Mutating a nanobody against a TfoX N-terminal domain-containing protein

The target is a TfoX N-terminal domain-containing protein from Rickettsiales.

Target sequence: MSDSYVDYILDLLSPYGNITAKRMFGGHGIYKDSVIIALIINEELYFKADGTNKEQYEKLGSSPFIYEAKGKPVVISYWQVPLEILEDTSKLPVWMEQSFEISLKILQEKNRKKKL

Starting nanobody, numbered sequentially along the chain: EVQLVESGGGLVEAGGSLRLSCVASGLTFSISRMAWFRQVPGQEREFVSHIDLISDSTYYADSVKGRFTISRDNAKNAMYLQMNELKPDDTAVYYCAAIDLDDVDGSNPFFYQFWGQGTQVTVSS

Every structure and binding effect described here is a computer prediction, not a measurement.

What does P109L do to the starting nanobody, whose CDR3 residue P109 rests against the target's F25?

Result: The mutation is expected to reduce affinity, and the starting design remains the incumbent, the best so far. The variant has no reliable predicted binding mode. Leucine is also hydrophobic, so the missing ingredient may be proline's ring, which restrains the loop's backbone.

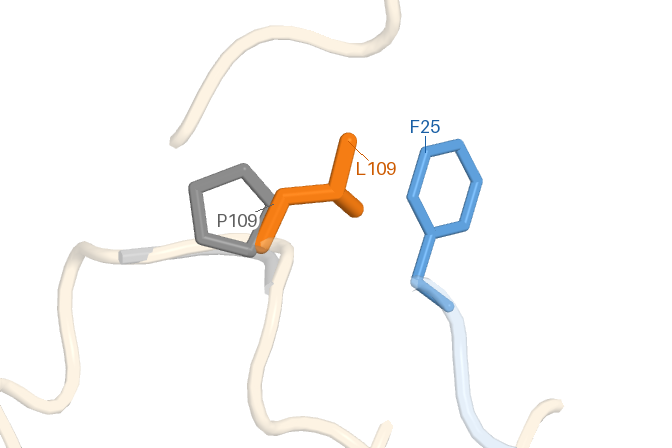
P109L beside the target's F25, with the old side chain in gray, the new one in orange and target residues in blue. In every panel, a dashed line is a polar contact in that particular model; the text counts only contacts that most of the models share.

In CDR3, D105 lies against the target's Y67 and makes a backbone hydrogen bond with it. How does D105H fare?

Result: It scores below the incumbent and is dropped. The calculation cannot place this variant with confidence. Possibly a bulkier, mostly neutral ring fits less well beside Y67 than a short acidic side chain.

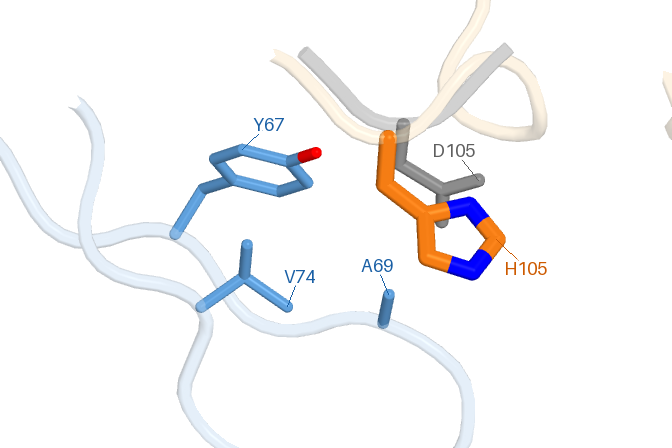
D105H with the target's Y67, A69 and V74.

What happens with F29W, in CDR1, where phenylalanine contacts the target's N111 and forms a backbone hydrogen bond with its K114?

Result: The calculation disfavors it, and it is not kept. No dependable pose emerges, so the cause is uncertain, but the larger ring may be hard to accommodate against this polar stretch of helix.

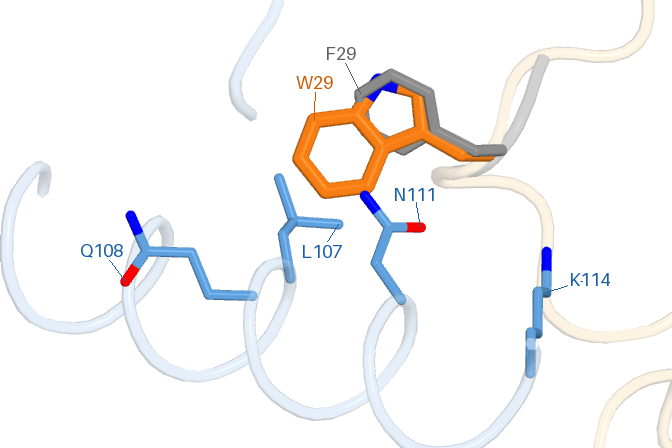
F29W with the target's L107, Q108, N111 and K114.

D100 of CDR3 sits against the target's Y31 and hydrogen-bonds to it. What is the effect of reversing its charge with D100K?

Result: This is expected to hurt badly, and the incumbent stands. The complex becomes too uncertain to read contacts from. Lysine cannot accept a hydrogen bond from Y31 as aspartate can, and the target's nearby K22 would probably repel it.

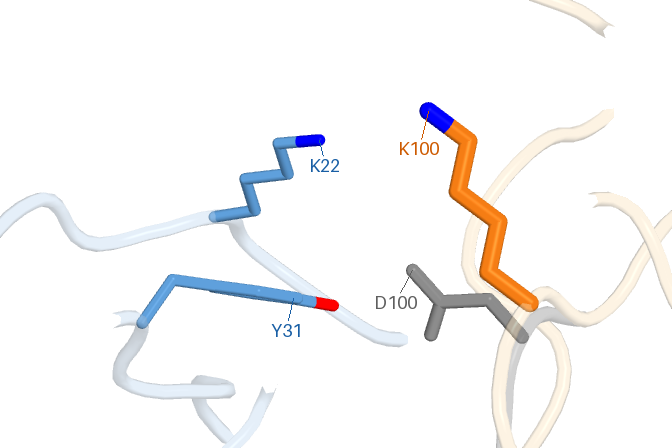
D100K, overlaid on the incumbent's pose, with the target's K22 and Y31.

How does F110M compare, given that this CDR3 phenylalanine contacts the target's G26, I41 and F65 and pairs its backbone with G26?

Result: F110M is expected to enhance affinity and becomes the incumbent. Methionine keeps the contacts with I41 and F65, and its backbone now hydrogen-bonds to those of both F25 and G26. The neighboring binder residue F111 also reaches F65. A flexible hydrophobic chain may fill the site while letting the backbones settle together more closely.

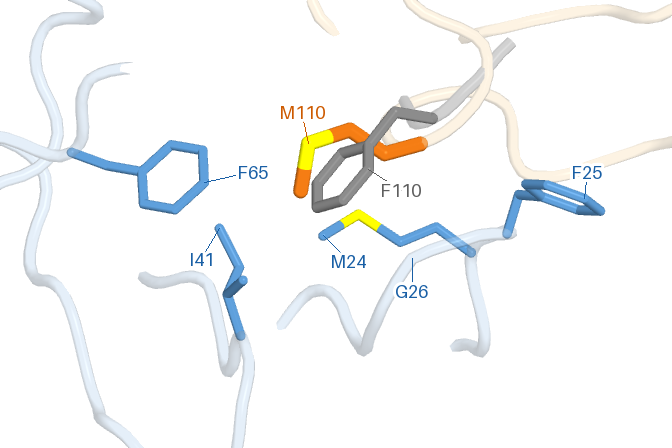
F110M with the target's M24, F25, G26, I41 and F65.

What about F29S/I31L/I54V in a single step? In CDR1, F29 touches the target's N111 and K114, and both F29 and I31 make backbone hydrogen bonds with K114. In CDR2, I54 lies against the target's K110, K113 and K114.

Result: The trio scores above the incumbent and is carried forward. S29 keeps the hydrogen bond without the ring's packing, L31 only grazes K110 and K114, and V54 meets the same lysines as before. Less bulk against this helix may be useful, but no single mutation can be given the credit.

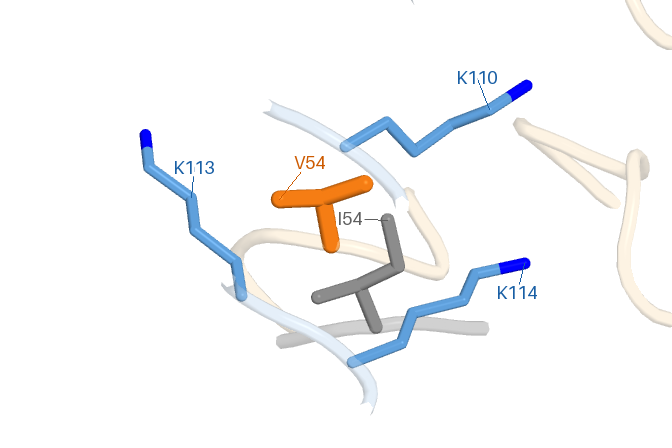
I54V with the target's K110, K113 and K114.

Back in CDR3, M110 nestles against the target's I41 and F65 and pairs its backbone with G26. What does M110Y bring?

Result: The calculation strongly disfavors it, so methionine stays. No trustworthy arrangement is found for the complex. Phenylalanine is accommodated here in the starting design, which suggests that the trouble is tyrosine's hydroxyl, adding length and polarity in a hydrophobic site.

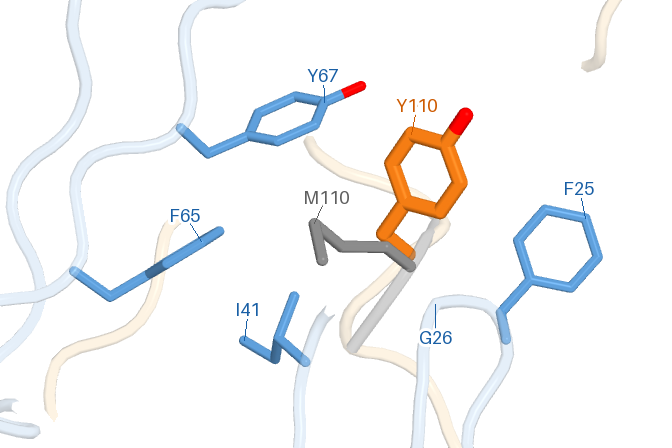
M110Y with the target's F25, G26, I41, F65 and Y67.

D102 in CDR3 forms a salt bridge with the target's K110 and touches its I106. How does the design respond to D102I?

Result: The mutation is expected to help, and it joins the incumbent. The salt bridge is gone, but isoleucine contacts the target's I36, K48, S103, I106 and L107 and makes a backbone hydrogen bond with Y78. The binder's L101 also picks up L39. Filling this largely nonpolar pocket is probably worth more than pairing with a flexible lysine at its edge.

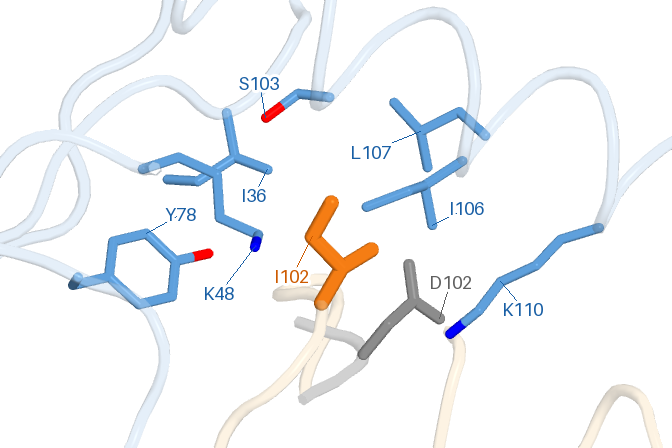
D102I with the target's I36, K48, Y78, S103, I106, L107 and K110.

What follows from M110D, at the CDR3 methionine that contacts the target's I41 and F65 and pairs its backbone with F25 and G26?

Result: It scores far below the incumbent and is discarded. The model offers no credible pose. Aspartate would put a charge against hydrophobic side chains, and together with the tyrosine outcome this suggests that the site rejects polar groups.

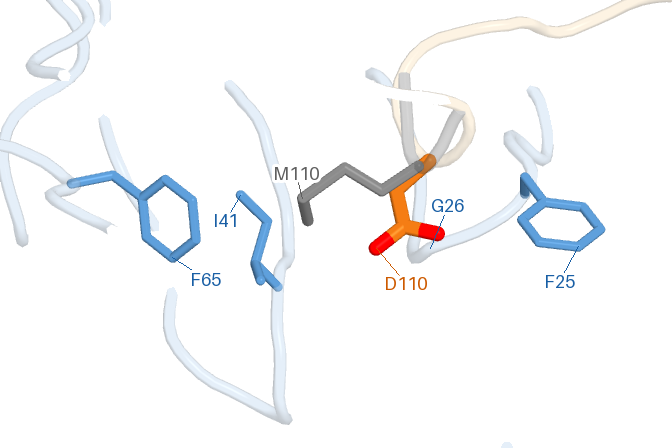
M110D, overlaid on the incumbent's pose, with the target's F25, G26, I41 and F65.

How does S29N/L101V/Y112F perform? S29 in CDR1 brushes the target's K114. In CDR3, L101 contacts the target's I36 and L39, and Y112 shares a backbone hydrogen bond with F25.

Result: Together they are expected to reduce affinity, and none is kept. N29 makes a backbone hydrogen bond with K114 and F112 preserves the one with F25, but V101 touches only I36. Elsewhere, the binder's V104 gains Y78 and P109 gains F25, while D105 loses V74 and F111 loses M24. Valine's shorter reach is a plausible cause, though this step does not isolate it.

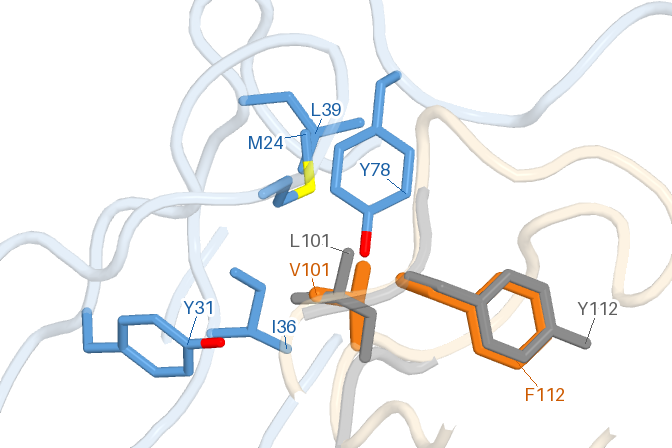
L101V and Y112F with the target's M24, Y31, I36, L39 and Y78.

I99, near the start of CDR3, has no lasting contact with the target. What comes of I99T?

Result: The calculation favors it, making this the new incumbent. Threonine has no lasting contact either, although the binder's P109 regains its touch on the target's F25. The contacts do little to explain the gain, which may come from an indirect effect on the loop's shape.

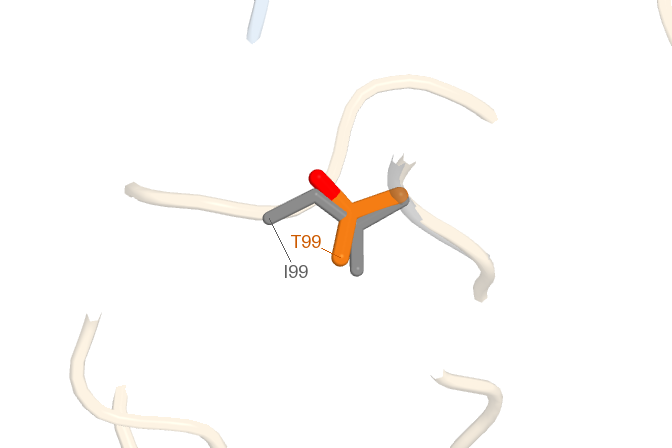
I99T, with no target residue close enough to be drawn.

What is the effect of F111I, where the CDR3 phenylalanine sits among the target's M24, F65, Y67 and I76?

Result: A large drop in affinity is expected, so phenylalanine is retained. The variant's placement on the target is unresolved. Hydrophobicity alone seems insufficient: a smaller, branched side chain probably cannot span this patch or meet its aromatic residues as a flat ring does.

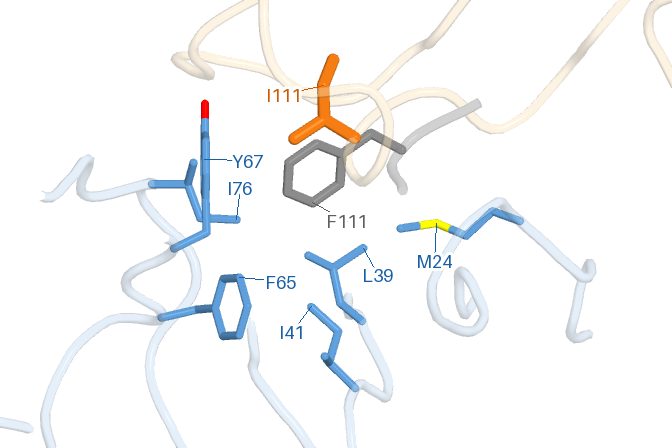
F111I with the target's M24, L39, I41, F65, Y67 and I76.

V104 of CDR3 makes only glancing contact with the target's L39, I76 and Y78. How does the longer side chain of V104L fare?

Result: It scores below the incumbent, which keeps valine. Leucine does settle against I76 and Y78, but its neighbors pay: I102 loses its backbone hydrogen bond with Y78, D103 its packing against K48, and D105 its contact with V74. The extra bulk seems to nudge the loop out of position.

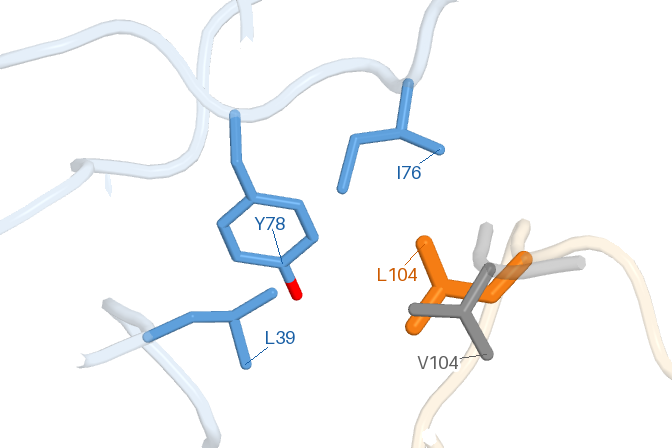
V104L with the target's L39, I76 and Y78.

What does D103F do, replacing a CDR3 aspartate that leans on the target's K48 and forms a salt bridge with it?

Result: It is expected to hurt greatly and is set aside. Phenylalanine contacts the target's I106 instead, and the salt bridge disappears. The binder's M110 gains contact with G26, but S29 loses its hydrogen bond with K114 and V54 no longer touches K113. Unlike its neighbor at 102, this aspartate appears to supply a charge pair that hydrophobic contact cannot replace.

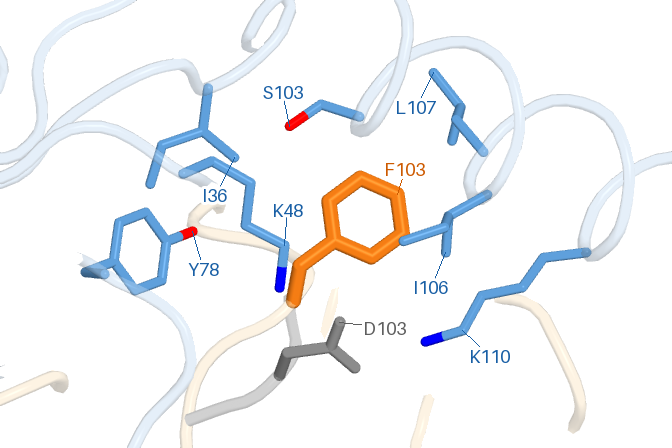
D103F with the target's I36, K48, Y78, S103, I106, L107 and K110.

In CDR2, D52 just skims the target's K110. What happens with D52Y?

Result: The mutation is disfavored by the calculation, and aspartate remains. Tyrosine finds no consistent contact despite its size. The contacts say little here, but removing a negative charge near a lysine-rich helix may weaken electrostatic attraction.

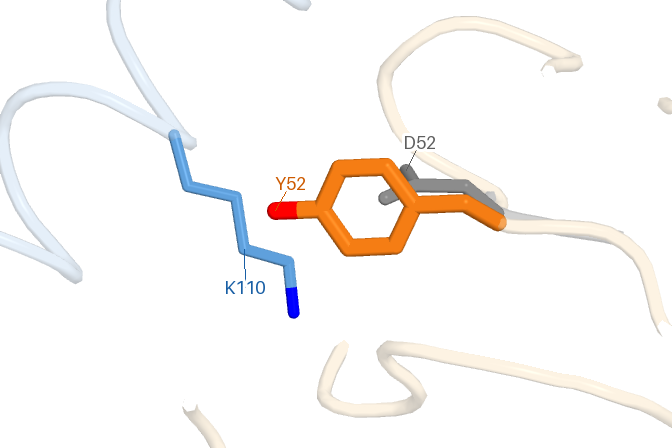
D52Y with the target's K110.

D105 in CDR3 now hydrogen-bonds to the target's Y67 and touches both Y67 and V74. How does D105E, with the same charge and one more carbon, compare?

Result: It is expected to reduce affinity and is not adopted. Glutamate keeps the contact with V74 but loses both the hydrogen bond and the packing with Y67. Since histidine also scores below aspartate, the position probably depends on a short side chain rather than on charge alone.

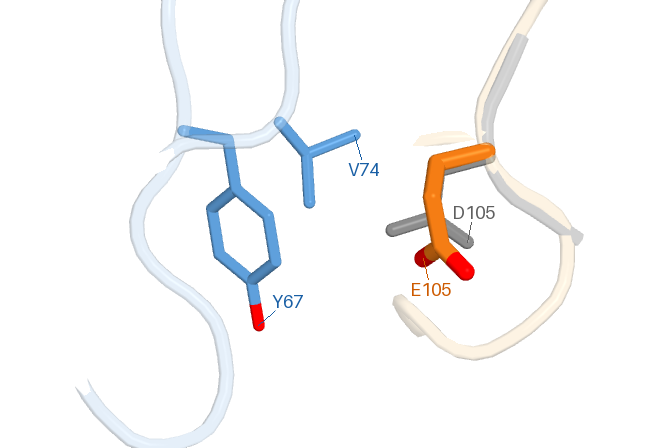
D105E with the target's Y67 and V74.

The best design overall carries F29S/I31L/I54V/I99T/D102I/F110M. It scores far above the starting nanobody, and its interface is predicted with confidence.

Final sequence: EVQLVESGGGLVEAGGSLRLSCVASGLTSSLSRMAWFRQVPGQEREFVSHIDLVSDSTYYADSVKGRFTISRDNAKNAMYLQMNELKPDDTAVYYCAATDLIDVDGSNPMFYQFWGQGTQVTVSS

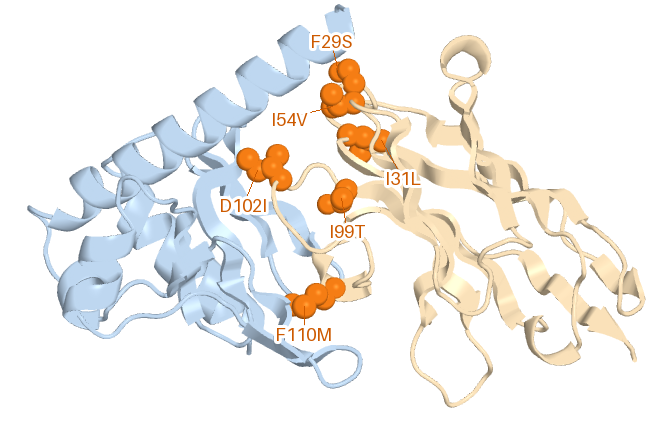
The whole final complex, with the target in pale blue, the binder in pale orange and side chains that differ from the start as orange spheres.

For this target, the predictions favor an interface carried mainly by CDR3, with well-fitted hydrophobic side chains. They favor isoleucine at binder position 102 for the pocket around the target's I36 and I106, methionine at 110 against I41 and F65, and phenylalanine at 111 among M24, F65, Y67 and I76. Leucine at 101 covers I36 and L39, though it is tested only in combination. The backbones of M110 and Y112 pair with the target's F25–G26 loop, and P109 and the framework's R45 and W115 gather around F25.

The predictions also favor aspartate at three CDR3 positions: D100 facing the target's K22 and Y31, D103 paired with K48, and D105 bonded to Y67. Against the lysine-rich helix, they favor S29, L31 and V54 as a set, with D52 retained. Threonine is preferred to isoleucine at 99, for unclear reasons.

The changes they disfavor most are a positive charge at 100, a hydrophobic ring in place of the acid at 103, a polar group at 110 and isoleucine in place of the ring at 111. They also argue against larger side chains at 29, 52, 104 and 105, and against giving up the proline at 109 for leucine.